Side-chain swaps in a minibinder against a Mesorhizobium DUF2249 protein

The target is a DUF2249 domain-containing protein from Mesorhizobium.

Target sequence: MEDSMGGKARTNLQGRMAEPYDVRRLHPAKKQSAVMSMFDSLEPGHAISVVLDFDPARLKRRFEAFFADDFTWICLELGPREWLVEIGRRKPAR

Starting binder: QSSSRARIFRRLLSKVQKYLANSDNPEEIIEKFEEEIAQASGEEKKMIRKIGFMILDMLDDDDEDE

The predicted pose of the binder on its target:
């Protein structure tokens, strides 16, 4: 179905960025690891926005454990049905 | 004999199995990975993270039904 989404919901409101990474359609067991894996692949100084359908506190705890203070965390939408969180990857100190 | 990556993987997997045998609390498992990552080199950190994500996926698979 690659045809006619018409240029499309994937190119967000501004037409320059992908839509937020929406984990609501993923298997429940894979939602948190999908976000963490995507973050681990980010270039330093870049960020992702994610749409969550679960309390982000558990995910944030995992980020603190696995990434220490190499990330930033901004909750843009505060539930209760969905959360929009921006997670940025810090640049290495130089 | 085995590559350093394979040896690191086996060491961590063995430690994780011991943690799972001794604790059902995901927070304790997360804390053990936090400790391992803090002690590891940069390359080892990525490897430990990948193992941690796999383990937590397995635990989450059990928890998502609840």
């Amino acid at each position: 179905m690659e045809d006619s989404m018409g240029g499309k919901a994937r190119t967000n409101l501004q037409g320059r960025m992908a839509e937020p990474y929406d984990v609501r359609r993923l298997h429940p067991a894979k939602k948190q690891s999908a976000v963490m894996s995507m973050f681990d692949s980010l270039e330093p100084g870049h960020a992702i926005s994610v749409v969550l359908d679960f309390d982000p506190a558990r995910l944030k705890r995992r980020f603190e454990a696995f990434f220490a203070d190499d990330f930033t965390w901004i909750c843009l939408e505060l539930g209760p049905r969905e959360w929009l969180v921006e997670i940025g990857r810090r640049k290495p100190a130089r | 004999q085995s590559s350093s990556r394979a040896r690191i993987f086996r060491r961590l997997l063995s430690k994780v199995q011991k943690y799972l045998a001794n604790s059902d609390n995901p927070e304790e498992i997360i804390e053990k990975f936090e400790e391992e990552i803090a002690q590891a080199s940069g390359e080892e950190k990525k490897m430990i993270r990948k193992i941690g994500f796999m383990i937590l996926d397995m635990l989450d698979d059990d928890d998502e039904d609840e």

All structures and changes in binding here come from computation, not measurement.

Relative to the starting binder, K46R+R49G+F53Y greatly weakens the predicted association. The mutant cannot be placed reliably. Binder Arg49 had paired with target Asp40 and hydrogen-bonded to the Phe66 backbone, while binder Phe53 lay against target Met36, Phe66 and Phe67. Losing the arginine or pushing a hydroxyl into that greasy patch could each be costly.

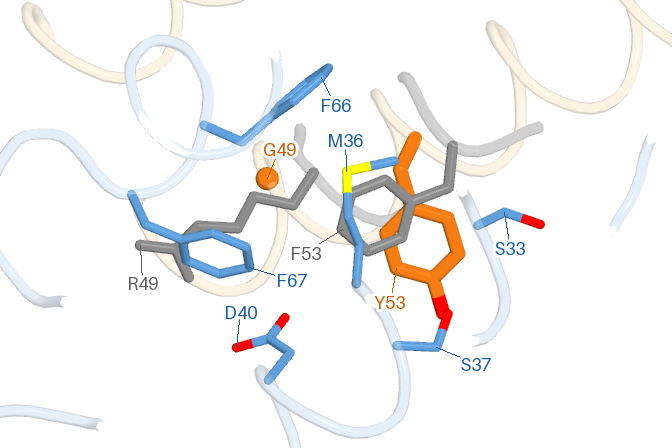
F53Y and R49G overlaid on the earlier pose near target Met36, Asp40, Phe66 and Phe67, with old side chains gray, new ones orange and target residues blue. Each close-up shows one of several predicted models, with close polar atoms joined by dashes; some don't hold up in repeat predictions, and the text doesn't count them.

Next comes D60M+D61I, which is predicted to hurt binding badly. Both new side chains reach target Ala29, the isoleucine only just, but methionine cannot keep binder Asp60's salt bridge to target Arg62, a likely cost.

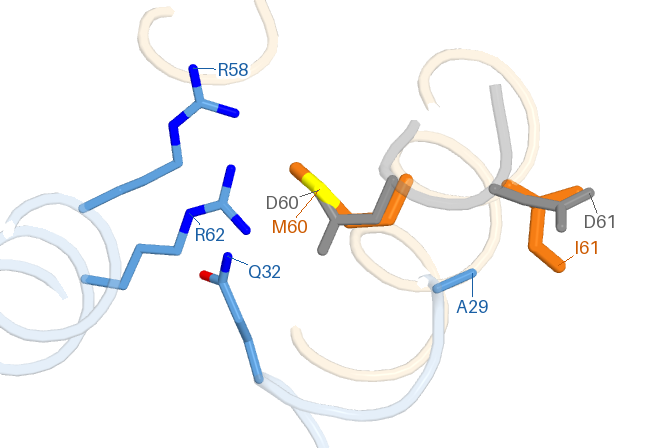
D60M and D61I near target Ala29, Arg58 and Arg62.

What I37Y+K46N+D60I does to modelled binding is reduce it sharply. No dependable complex emerges. The swaps again remove Arg62's acidic partner and enlarge binder Ile37, which rested on target Phe66; their effects cannot be separated.

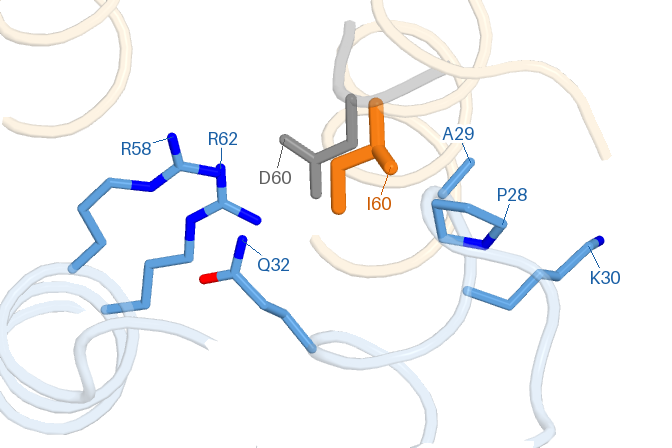
D60I overlaid on the earlier pose near target Ala29 and Arg62.

D61A+D63E+E64L against the incumbent: predicted advantage to the mutant. On the binder's third helix, the longer Glu63 forms a salt bridge to target Arg58, where aspartate had no lasting contact. Leu64 covers target Pro28 and Ala29, whereas glutamate met only Pro28, and Ala61 just brushes Ala29. Moving acids off this nonpolar spot plausibly helps. All three swaps carry forward.

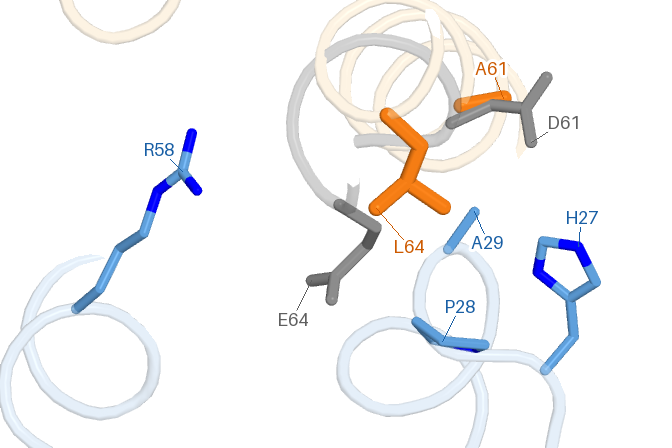
E64L and D61A near target His27, Pro28 and Ala29.

Following Q39K+D57A, the complex shows improved computed binding. Binder position 39 stays off the interface, and Ala57 gives up aspartate's hydrogen bond to target Ser33, only grazing that residue and Ala29. Binder Arg49 gains a hydrogen bond to the target's Phe66 backbone, and Phe53 replaces Lys46 and Arg49 against target Asp40. The smaller residue may let the helix settle better. Both swaps are kept.

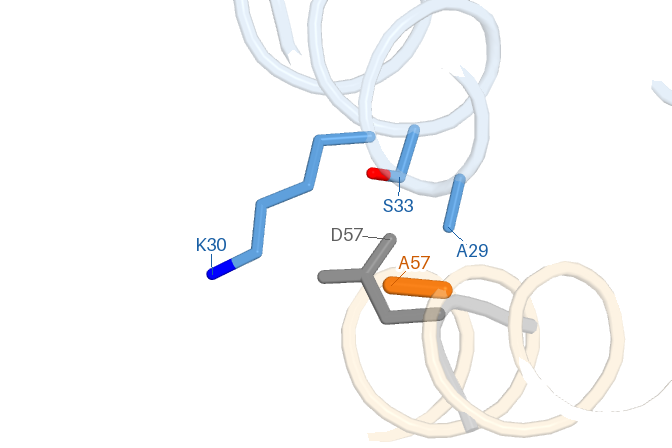
D57A near target Ala29, Lys30 and Ser33.

Relative to the incumbent, R49K+E63F weakens the predicted association severely, leaving the binder's placement uncertain. Lysine keeps the charge but lacks the guanidinium group Arg49 offered to target Asp40 and the Phe66 backbone. Phenylalanine cannot replace Glu63's salt bridge to target Arg58. Either loss could matter.

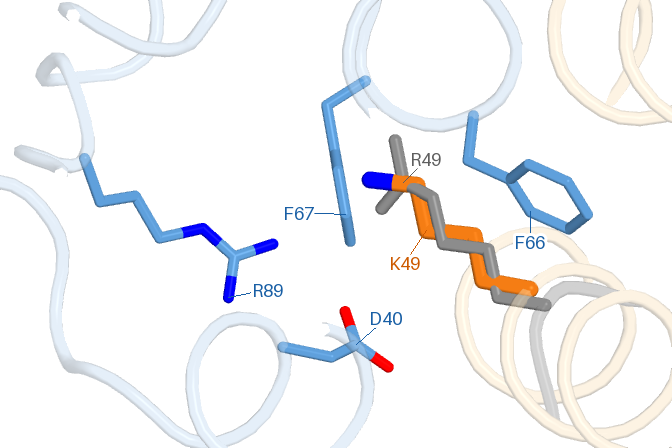
R49K overlaid on the earlier pose near target Asp40, Phe66, Phe67 and Arg89.

The next mutant is E34I+L56F, computed to hurt binding greatly. Binder position 34 still meets target Ala65, and Phe56 meets Met36, Arg62 and Phe66 as leucine did. However, binder Arg49 loses its backbone hydrogen bond, suggesting that the bulkier ring shifts the fit.

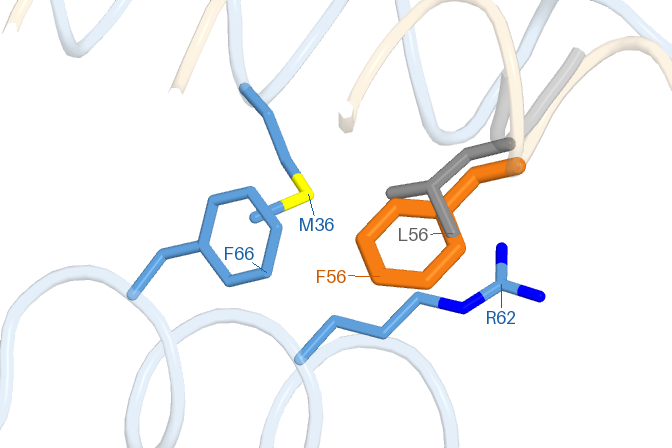
L56F near target Met36, Arg62 and Phe66.

The predicted effect of L13A+E34S+L64E is to reduce binding. Binder Ser34 adds a hydrogen bond to the target's Ala65 backbone, and Glu27 pairs with target Arg61. But Glu64 loses target Ala29, and binder Leu56 leaves Met36. This fits a preference for leucine at 64, though shrinking Leu13, away from the target, might also loosen the fold.

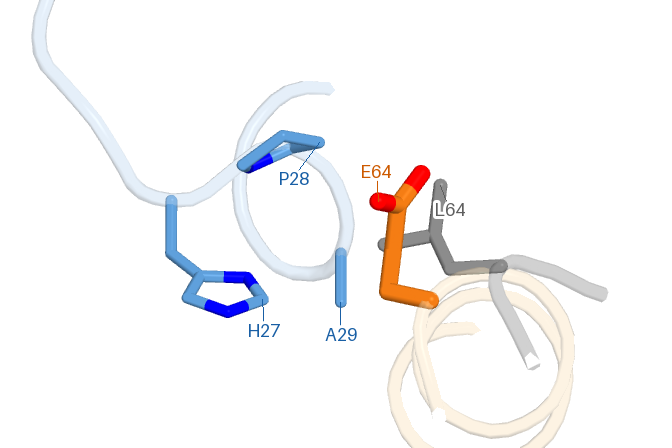
L64E near target His27, Pro28 and Ala29.

I30V+F53P against the incumbent: a large modelled advantage to the incumbent. The mutant finds no convincing arrangement. Binder Ile30 had touched target Arg62, and Phe53 had spanned Met36, Ser37, Asp40, Phe66 and Phe67. Proline removes that ring and probably disrupts the third helix.

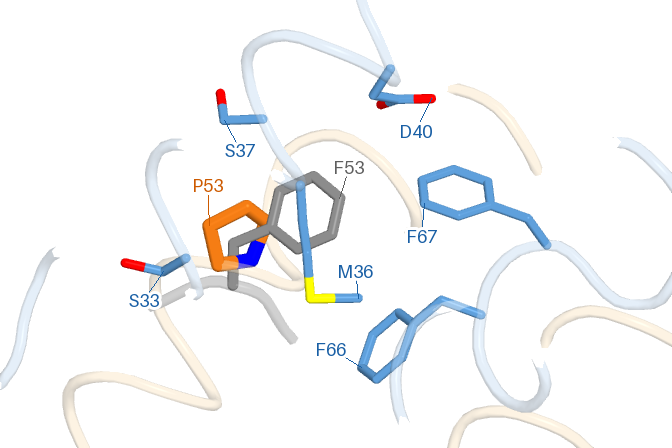
F53P overlaid on the earlier pose near target Met36, Phe66 and Phe67.

Following I30Q+F33W, predicted binding is heavily impaired. Binder position 30 moves from target Arg62 to Ala65, while Trp33 stays against Phe66. Binder Arg49 again loses its backbone hydrogen bond, so the larger ring or the polar glutamine may unsettle the fit around Phe66.

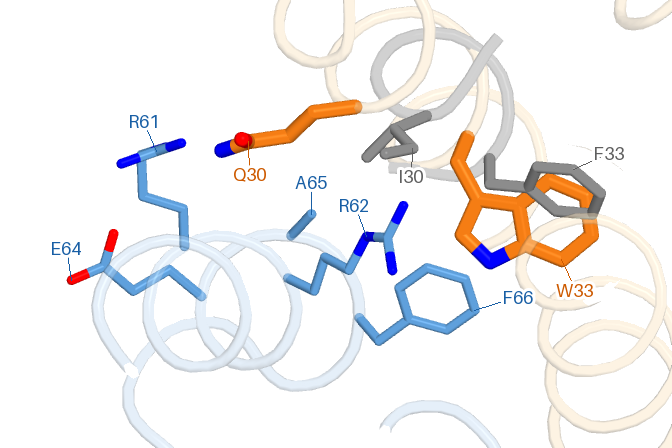
I30Q and F33W near target Arg62, Ala65 and Phe66.

Compared with the incumbent, E34M+L56F greatly weakens the computed association. Binder Met34 keeps target Ala65, but Phe56 loses Met36. Binder Glu27 gains a salt bridge to target Arg61, while Arg49's backbone bond disappears. Suspicion falls on the repeated L56F, although both mutants carrying it also remove Glu34.

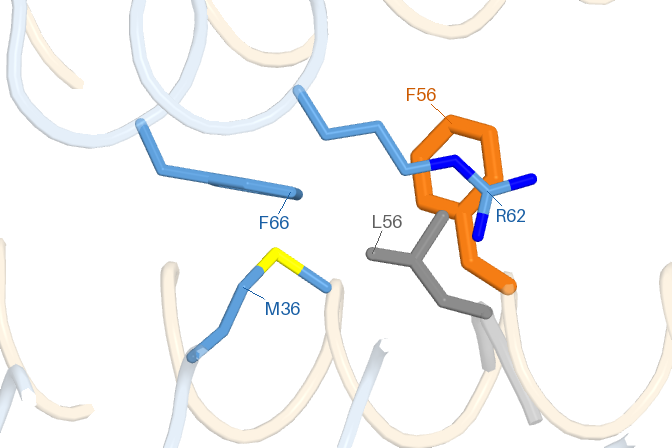
L56F near target Met36, Arg62 and Phe66.

Then comes I30V+A57V, which is expected to hurt binding severely. No trustworthy complex forms. Valine shortens the binder side chain that touched target Arg62 and adds a branch beside Ala29 and Ser33, where room may be limited.

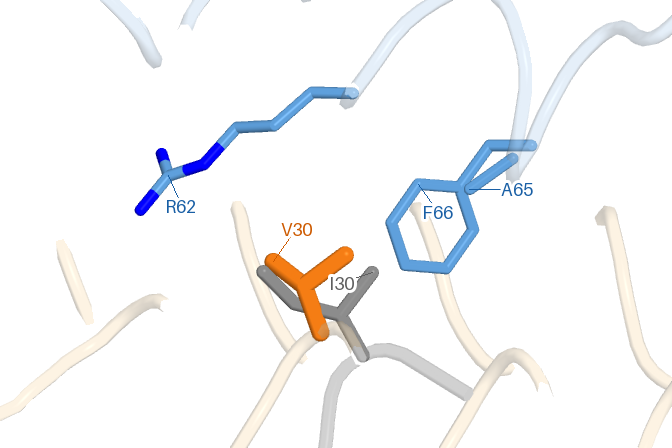
I30V near target Arg62, Ala65 and Phe66.

What I8L+E66Q does to predicted binding is improve it. Neither binder position, one in the first helix and one at the tail, makes lasting contact before or after, so contacts do not explain the gain. Leucine's helix preference or the lower negative charge might contribute. This mutant becomes the incumbent.

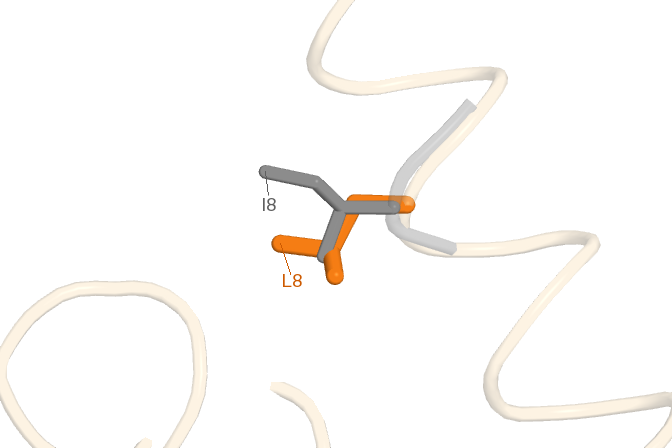
I8L, with no target residue close enough to draw.

I30E+E34Y against the incumbent: the computed advantage goes to the incumbent. Binder Glu30 replaces a nonpolar contact with salt bridges to target Arg58 and Arg62, and Tyr34 reaches Phe66 as well as Ala65. The added contacts do not account for the decline; partly burying a charge may cost more than it returns.

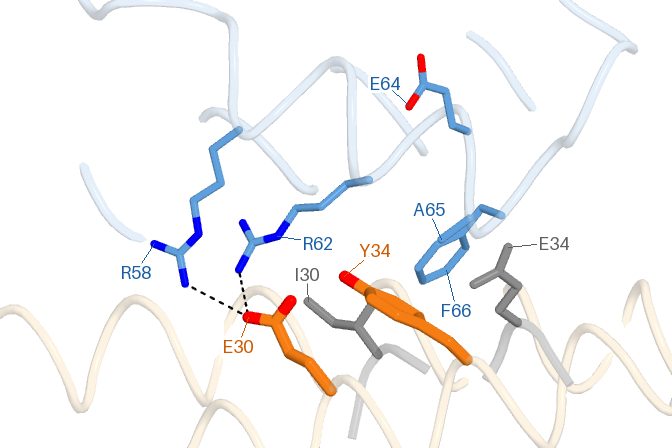
E34Y and I30E near target Arg58, Arg62, Ala65 and Phe66.

Following G52Y+L64F, modelled binding is much poorer, with no reliable docked structure. Binder Gly52 sat at the edge of target Phe66, where tyrosine probably has no room. Phenylalanine may also suit target Pro28 and Ala29 less well than leucine.

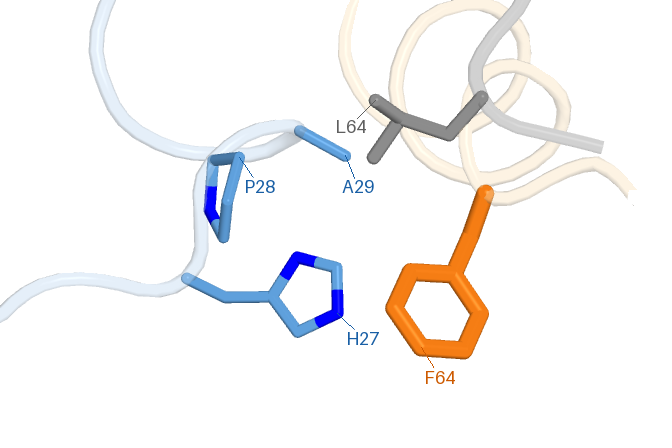
L64F overlaid on the earlier pose near target His27, Pro28 and Ala29.

Relative to the incumbent, F33E+D60W sharply weakens the predicted association. The binder's position is unresolved. A charge replaces the ring that lay against target Phe66, and a bulky ring replaces the acid that paired with Arg62, both plausible mismatches.

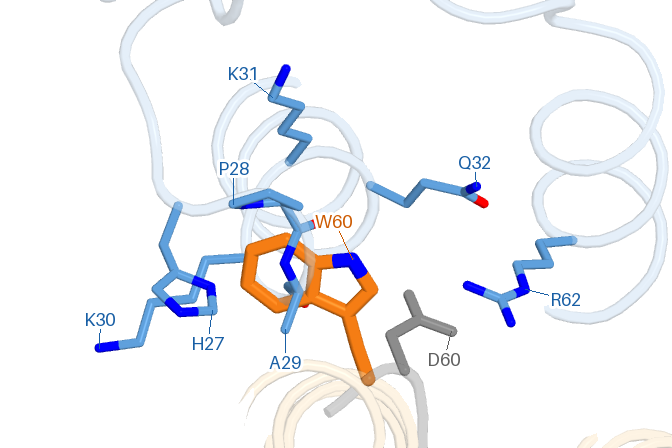
D60W overlaid on the earlier pose near target Ala29, Gln32 and Arg62.

The next pair is E27D+A57I, predicted to hurt binding badly. Binder position 27 still only skims target Arg58. Ile57 now presses against target Met36 and Ser37; binder Phe53 trades Ser37 for Phe63, and Asp60 leaves Ala29. The larger residue appears to displace the helix, consistent with the earlier valine mutant.

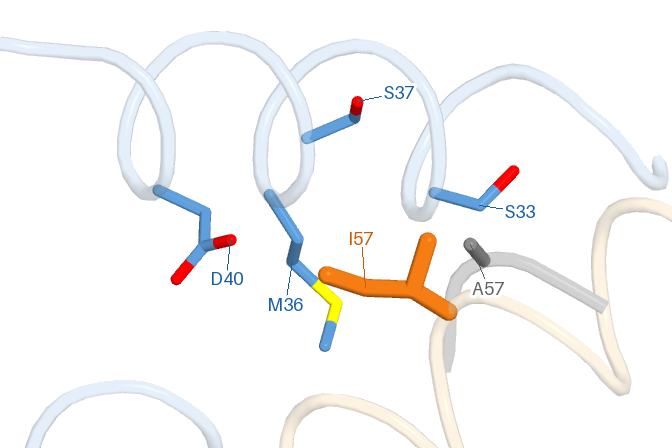
A57I near target Ser33, Met36 and Ser37, with the old binder overlaid on the new pose.

The computed effect of Q1N+Y19E+E44T is to reduce binding. None of these binder positions holds a contact with the target. Binder Arg49 exchanges its backbone hydrogen bond for a salt bridge to target Asp40 and side-chain contact with Phe66. Any cause is probably indirect.

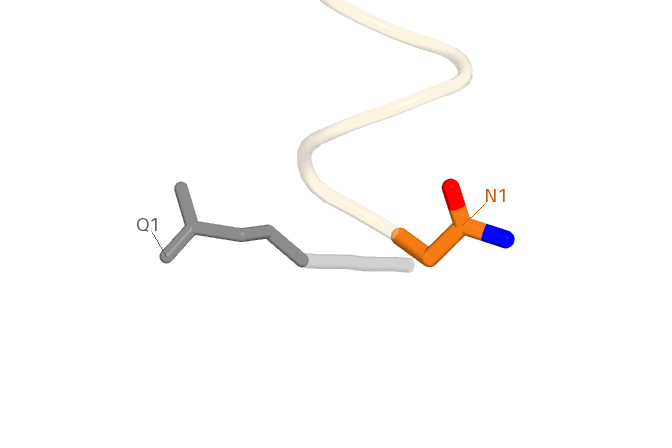
Q1N, with the old binder overlaid on the new pose and no target residue close enough to draw.

E27R+L56E against the incumbent: a large predicted advantage to the incumbent. The mutant has no credible placement. Glutamate puts a charge where binder Leu56 nestled among target Met36, Arg62 and Phe66, and Arg27 may repel target Arg58.

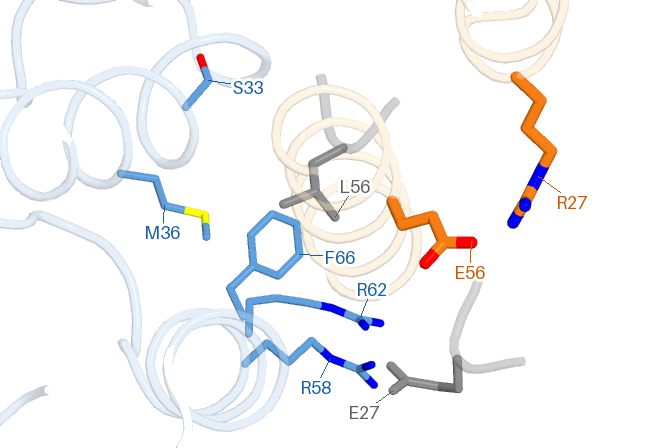
L56E and E27R near target Met36, Arg58, Arg62 and Phe66.

The best design overall carries I8L+Q39K+D57A+D61A+D63E+E64L+E66Q. Its interface is modelled with confidence, and its predicted binding is far better than the starting binder's.

Final binder: QSSSRARLFRRLLSKVQKYLANSDNPEEIIEKFEEEIAKASGEEKKMIRKIGFMILAMLDADELDQ

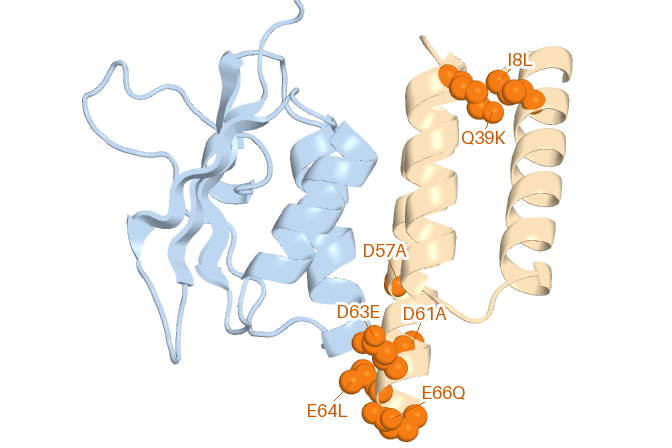
The final complex, with the target pale blue, the binder pale orange and side chains that differ from the start as orange spheres.

Because the swaps came in groups, preferences at single positions are inferences. The predictions favor a hydrophobic center around target Met36, Phe66 and Phe67, supplied by binder Phe53 and Leu56, with Phe33 and Ile37 closing on Phe66. Binder Ile30 lies against target Arg62, and Glu34 against Ala65. At one end, the models favor binder Arg49, hydrogen-bonded to the Phe66 backbone. At the other, they favor acids at binder positions 60 and 63, facing target Arg62 and Arg58, and leucine at 64 over Pro28 and Ala29.

The predictions also favor keeping binder positions 52, 57 and 61 small. They argue against charges or larger rings in the hydrophobic center, proline at 53, and nonpolar replacements for Asp60. An added salt bridge or hydrogen bond does not by itself mean better predicted binding.